Interviewer: The target is octopus profilin: MASWNDYVKTIQKSCGDCDKGCILGRDGTIWTTSQDNVLNISPEEASKFASSINDQQNDTLSSTGVTMCGEKYNFIRKDDRFLFCKKGGQGSLSIQWSEKSIIVAHCKEGGSTGKVNEALHKTMSHLEHCDY

The starting minibinder is: SLSSIISALKEEVAKLEKDLSPEEKDEAYDEAEEEFKKFRKALGGEKLDDDAEDVIDLIILILYIELLKKKKSQ

Modelled complex:
């Protein structure tokens, strides 16, 4: 059985500009484990984000942004079950979710967000077809 | 204030994005980043590093708005 970390590696094999990523449950539990390719966010950060999209607080993300690894990423845009945030000098966060899972993909500073987002969408689609 | 300017720019982004596909929005954003890289390189890069992250984010947001307008005018 593939580990959750292997799904992050799948995104990274499709797009090398994705340097880190992680996968959470909709309850805020972190499914990925600490590794070099994993965005090692705190349980508090994961719980706060999951809460924001589960409750009707999605609109507040446009003003608060998202904090991950202690860095505040400013809101840029959202689409259906997708959020894109940026912190100058640190790169960007592309976040997509299903009914059961959340994937966070970090794009390195200067990388192509469009390519990262394409790889993220494909990987999320695969998880959804596996009922995640 | 700076926060009210940022809020107004975010509202403009949301307005401009309404009829654009995710691919068009991604393209516009990547173009805005490329324009910012040219700007930063022309300025020597290092002058914007320390306290400039919010200013960098503001400049990129302004550039993104201009690129979104370009996409909508077709």
């Amino acid at each position: 059985m593939a580990s959750w970390n292997d799904y992050v590696k799948t995104i990274q094999k499709s797009c090398g500009d994705c340097d880190k990523g992680c996968i959470l449950g909709r309850d805020g539990t972190i499914w990925t484990t600490s590794q070099d390719n994993v965005l090692n966010i705190s349980p508090e950060e994961a719980s706060k984000f999951a809460s924001s999209i589960n409750d009707q607080q999605n609109d507040t993300l446009s003003s608060t942004g998202v904090t991950m690894c202690g860095e505040k990423y400013n809101f840029i845009r959202k689409d259906d079950r997708f959020l894109f945030c940026k912190k100058g000098g640190q790169g960007s966060l592309s976040i997509q979710w299903s009914e059961k899972s959340i994937i966070v993909a970090h794009c390195k500073e200067g990388g192509s967000t469009g390519k990262v987002n394409e790889a993220l969408h494909k990987t999320m689609s695969h998880l959804e077809h596996c009922d995640y | 204030s700076l926060s009210s300017i940022i809020s107004a720019l975010k509202e403009e982004v949301a307005k401009l994005e309404k009829d654009l596909s995710p691919e068009e929005k991604d393209e516009a954003y990547d173009e805005a980043e490329e324009e910012f890289k040219k700007f930063r390189k022309a300025l020597g890069g290092e002058k914007l590093d320390d306290d400039a992250e919010d200013v960098i984010d503001l400049i990129i947001l302004i550039l993104y708005i201009e690129l979104l307008k370009k996409k909508k005018s077709q």

Designer: All structures and binding changes here come from computer predictions rather than laboratory measurements.

Interviewer: Would D30L make the binder better?

Designer: Probably not; predicted binding is worse. The binder's D30, on helix 2, hydrogen-bonds to profilin's S112 and T113 and to the backbone of T113 and G114. Leucine's side chain cannot make these bonds, which may be why the variant has no reliable placement on the target.

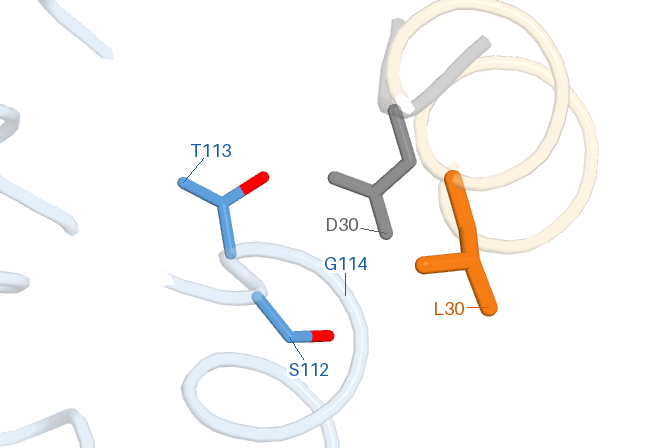
D30L beside target S112, T113 and G114, with the old side chain gray, the new one orange and target residues blue. These views use one predicted model apiece and draw its polar contacts as dashes; the text goes by what most predictions agree on, which may be fewer bonds.

Interviewer: Explain what K10R+D26I does to binding.

Designer: It is predicted to impair binding severely. The binder's K10, on helix 1, hydrogen-bonds to the backbone of target S62. Its D26, on helix 2, forms a salt bridge with target R77, rests against G114 and hydrogen-bonds to N117. The variant docks uncertainly. Losing the aspartate is a plausible cause, but this step cannot separate the substitutions.

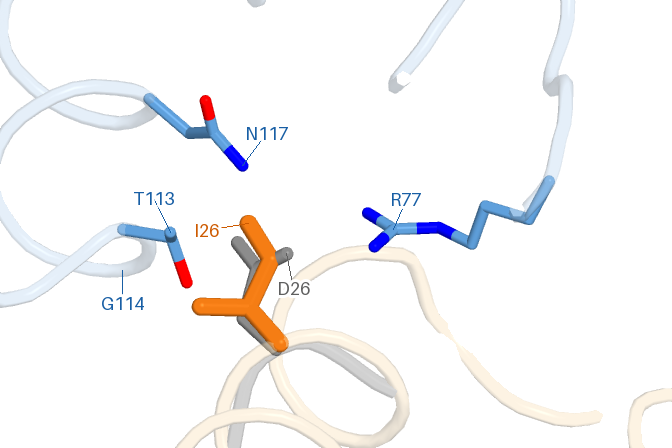
D26I near target R77, G114 and N117, with the variant laid onto the earlier pose.

Interviewer: Does K25Y weaken or strengthen the association?

Designer: It weakens it greatly in the prediction, leaving no convincing binding mode. The binder's K25, on helix 2, lies against target R77 despite their like charges and pairs with target D79. Neutral tyrosine would give up that salt bridge.

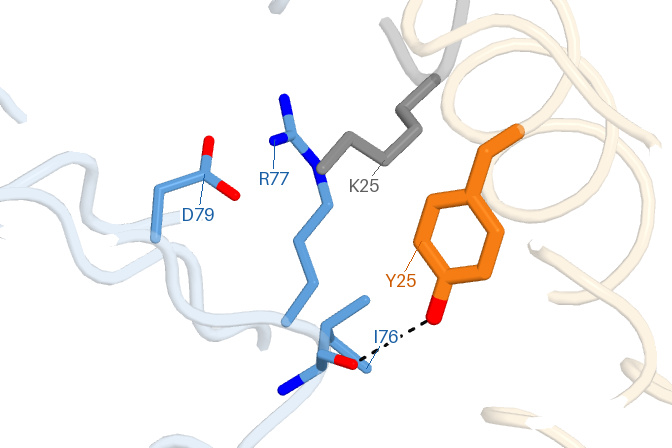
K25Y with target I76, R77 and D79.

Interviewer: Assess whether I6M damages binding.

Designer: It doesn't; computed binding improves, and this variant replaces the starting design as the reference. Neither side chain at this helix 1 position touches profilin consistently, so the contacts don't explain the gain.

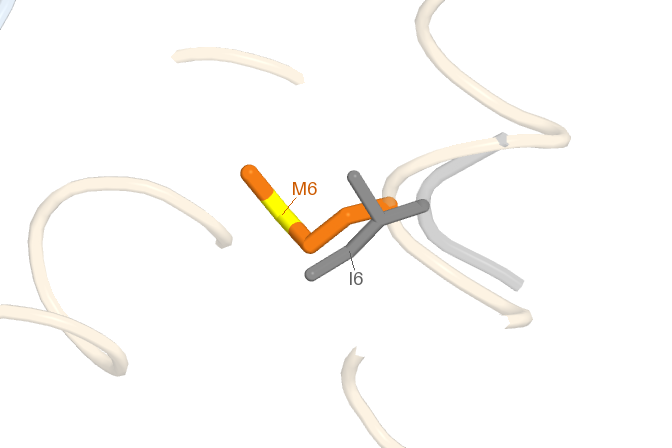
I6M, with no target residue close enough to draw.

Interviewer: Does E53Y weaken the interaction?

Designer: Yes, the modelled interaction weakens. The binder's E53, on helix 3, sits against target K87 and G88, with a salt bridge to K87 and a hydrogen bond to Q90. Tyrosine escapes the like charge of target E71 but touches only G88 and G89. The binder's I56 and Y64 also lose their contacts.

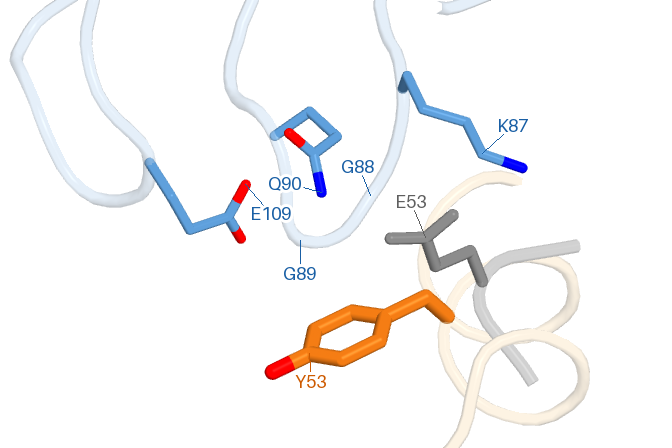
E53Y among target K87, G88, G89 and Q90.

Interviewer: Would K10Q+K72R make the binder better?

Designer: Probably, yes; predicted binding improves, and both join I6M in the reference. The binder's K10 touches target F75 and bonds to the S62 backbone, whereas glutamine bonds to the F75 backbone. Binder position 72, on helix 3, makes no lasting contact either way. Elsewhere, the binder's M6, D26 and D30 gain packing. Neither substitution can take the credit alone.

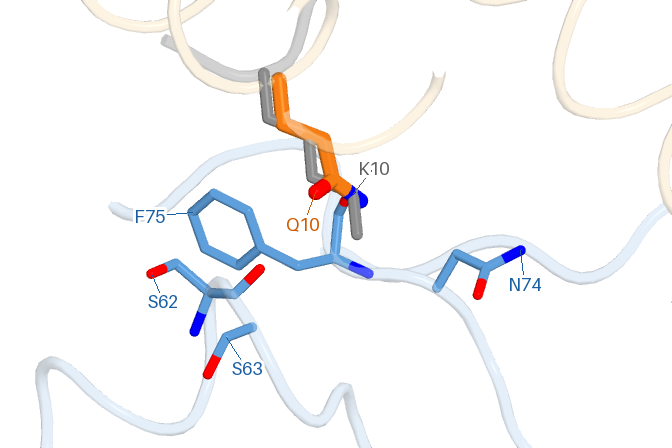
K10Q near target S62 and F75.

Interviewer: What does P22F do to binding?

Designer: It sharply impairs predicted binding. The binder's P22, on helix 2, only grazes target R77 and D79. Phenylalanine reaches target F82 and N117, but the binder shifts, and its E17 and K25 stop packing against target R77. The larger ring seems to gain contacts at the expense of the existing fit.

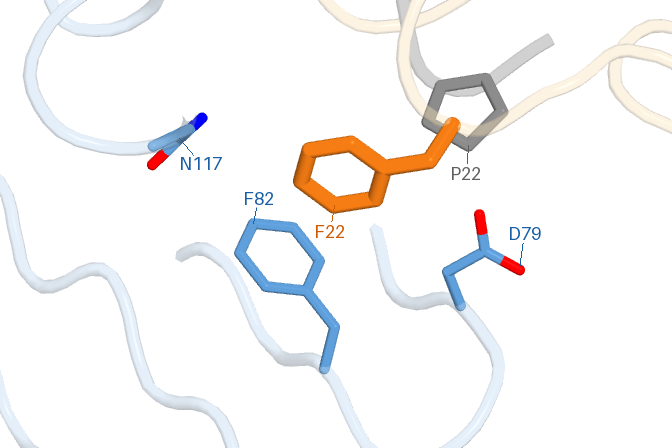
P22F with target D79, F82 and N117.

Interviewer: On the current reference, does E53Y weaken or strengthen the association?

Designer: It is expected to weaken it. Tyrosine again settles against target G88 and G89, giving up glutamate's packing with K87 and hydrogen bond to Q90. The binder's E53 shows no salt bridge here, so charge pairing is probably not the whole explanation.

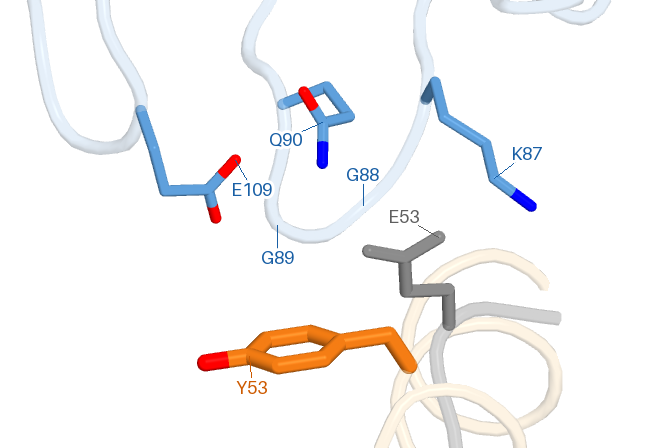
E53Y beside target K87, G88, G89 and Q90.

Interviewer: Assess whether K37D damages binding.

Designer: It does; modelled binding suffers. From helix 2, the binder's K37 lies against G110 in a target loop and hydrogen-bonds to its backbone. Aspartate keeps no regular contact, presumably because it is short and cannot donate that bond.

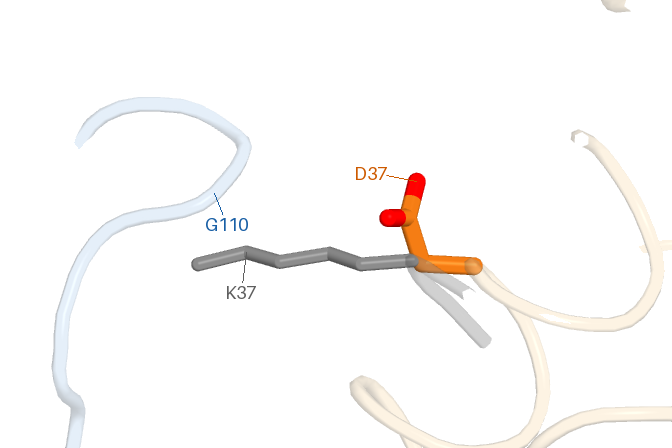
K37D near target G110.

Interviewer: Does D26S weaken the interaction?

Designer: Yes, the predicted loss is large, and the binder's placement becomes uncertain. Serine is polar but lacks the charge that pairs aspartate with target R77, and it may not reach target N117. Polarity alone appears insufficient here.

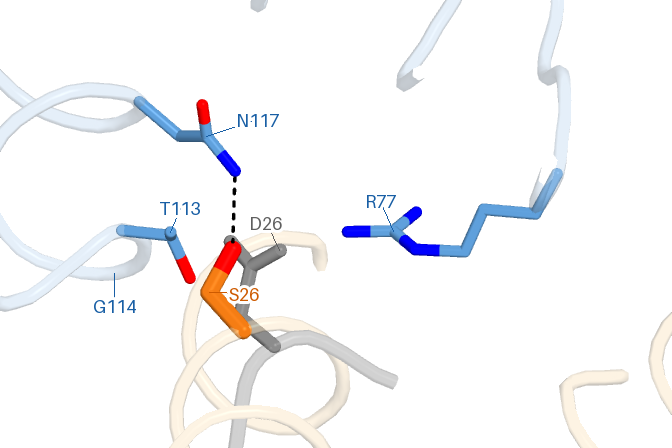
D26S with target R77, G114 and N117.

Interviewer: Would L61F make the binder better?

Designer: Probably not; it looks far worse in the prediction. Both side chains reach from helix 3 to target I76, but with phenylalanine the binder moves. Despite new contacts elsewhere, its Q10 loses the bond to target F75 and its E17 leaves target R77. The ring may be too bulky for the original fit.

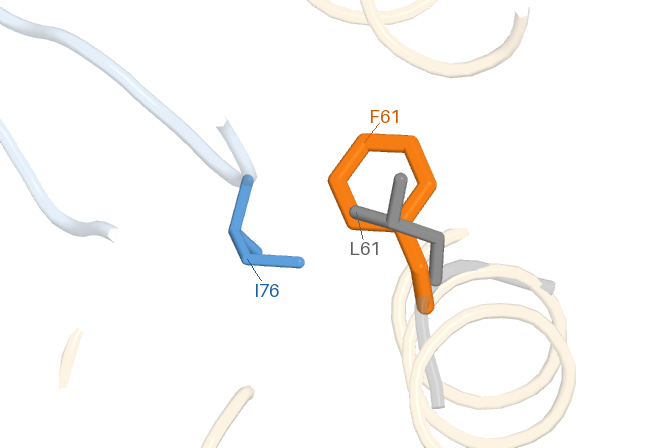
L61F beside target I76, with the old binder laid onto the new pose.

Interviewer: Explain what I60K does to binding.

Designer: It badly impairs computed binding, and no dependable arrangement emerges. The binder's I60, on helix 3, just brushes target K86. Lysine would bring one positive charge close to another, so repulsion is a reasonable guess.

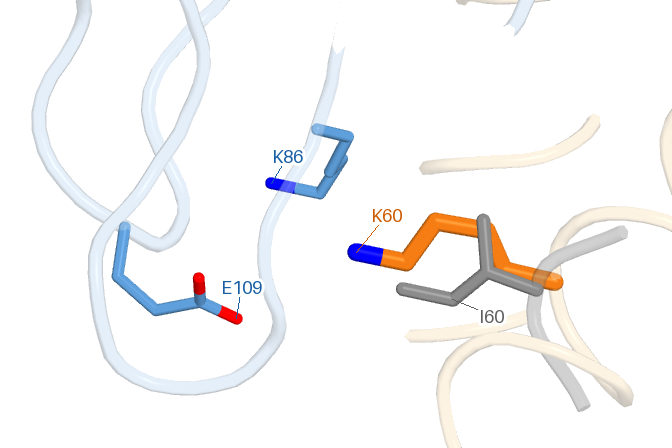
I60K near target K86 and E109.

Interviewer: Does D30H weaken or strengthen the association?

Designer: It greatly weakens the predicted association, again without a trustworthy placement. Histidine can form hydrogen bonds, yet like leucine it fails to replace aspartate. That suggests target S112, T113 and G114, at the start of a helix, prefer a compact, negatively charged acceptor.

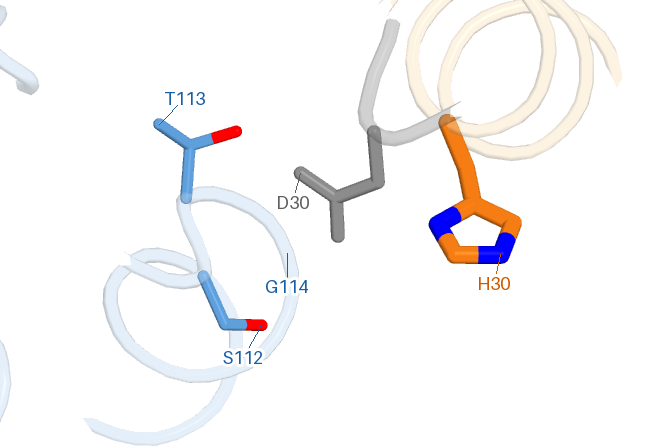
D30H with target S112, T113 and G114.

Interviewer: Assess whether D57L damages binding.

Designer: It doesn't; predicted binding improves greatly, and D57L enters the reference. The binder's D57, on helix 3, touches target K87 and hydrogen-bonds to N74 and the G88 backbone. Leucine instead nestles against target N74 and K86. Lysine has a long hydrocarbon stem and burying a carboxylate is costly, so nonpolar packing may be worth more here than those bonds.

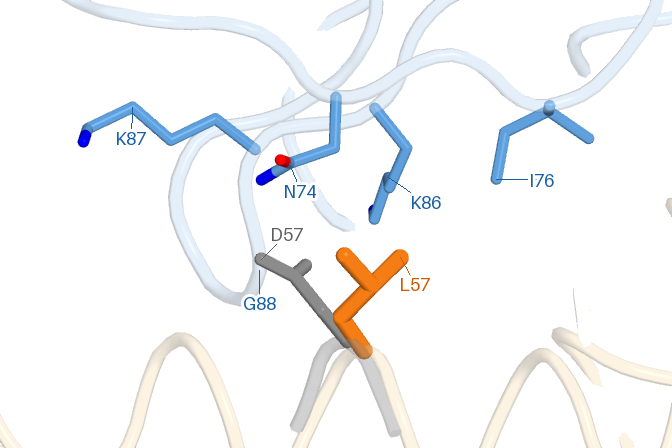
D57L among target N74, K86, K87 and G88.

Interviewer: With D57L in place, does E53Y weaken the interaction?

Designer: Yes, and the computed loss is now large. Tyrosine again lies over target G88 and G89, sacrificing glutamate's packing and salt bridge with K87. The binder's I56 also loses touch with target G88.

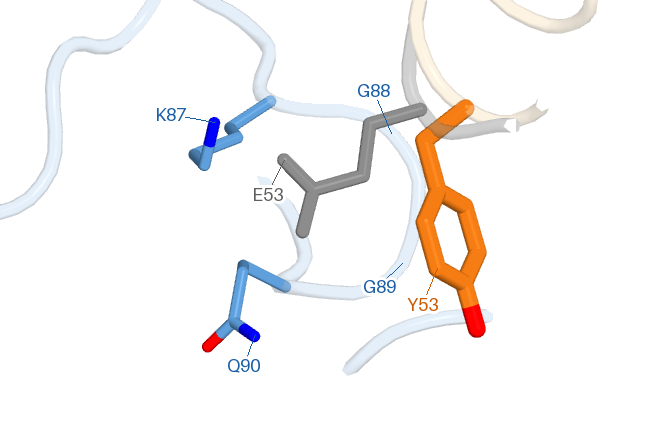
E53Y near target K87, G88 and G89.

Interviewer: Would K37R+E53Y make the binder better?

Designer: Probably not; predicted binding is far worse. Arginine still touches target G110 but lacks lysine's backbone bond, while tyrosine again forfeits target K87. Since E53Y alone is already far worse, arginine's own effect is unclear.

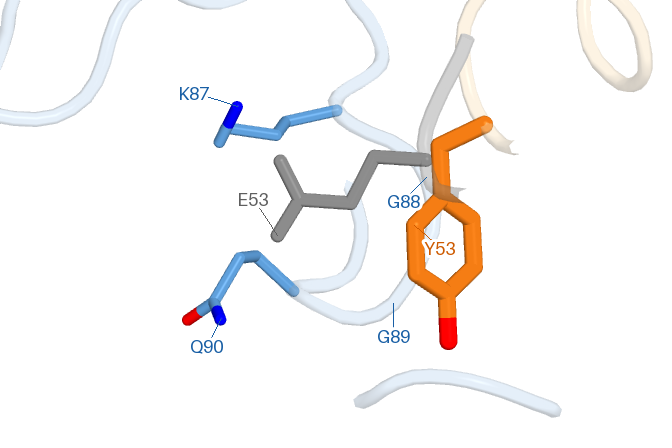
E53Y with target K87, G88, G89 and Q90.

Interviewer: Which design comes out best overall?

Designer: The one carrying I6M+K10Q+D57L+K72R, which has a confidently modelled interface and is predicted to bind far better than the start.

Its sequence is: SLSSIMSALQEEVAKLEKDLSPEEKDEAYDEAEEEFKKFRKALGGEKLDDDAEDVILLIILILYIELLKKKRSQ

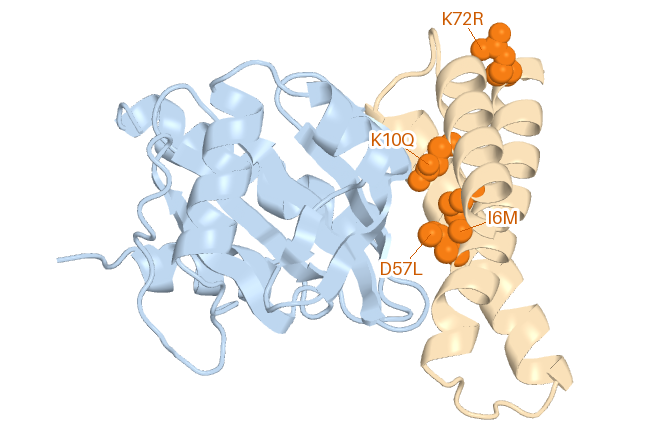
The whole final complex, with the target pale blue, the binder pale orange and side chains that differ from the start as orange spheres.

Interviewer: What does this target want from a binder?

Designer: On binder helix 2, the predictions favor precisely placed charges: aspartate at 30 for target S112 to G114, aspartate at 26 for target R77 and N117, lysine at 25 for target D79, and lysine at 37 for the target's G110 backbone. The binder's Y29 covers target I76, F84 and T113, and its E33 pairs with target K86, though no step tests either.

On helix 3, they favor glutamate at 53 beside target K87, nonpolar leucine at 57 against target N74 and K86, and leucine at 61 on target I76. Methionine at binder position 6 helps for unclear reasons, and glutamine at 10 and arginine at 72 are supported only as a pair.

They disfavor aromatic replacements at binder positions 22, 25, 53 and 61, lysine at 60, aspartate at 37, and giving up the aspartate at either 26 or 30.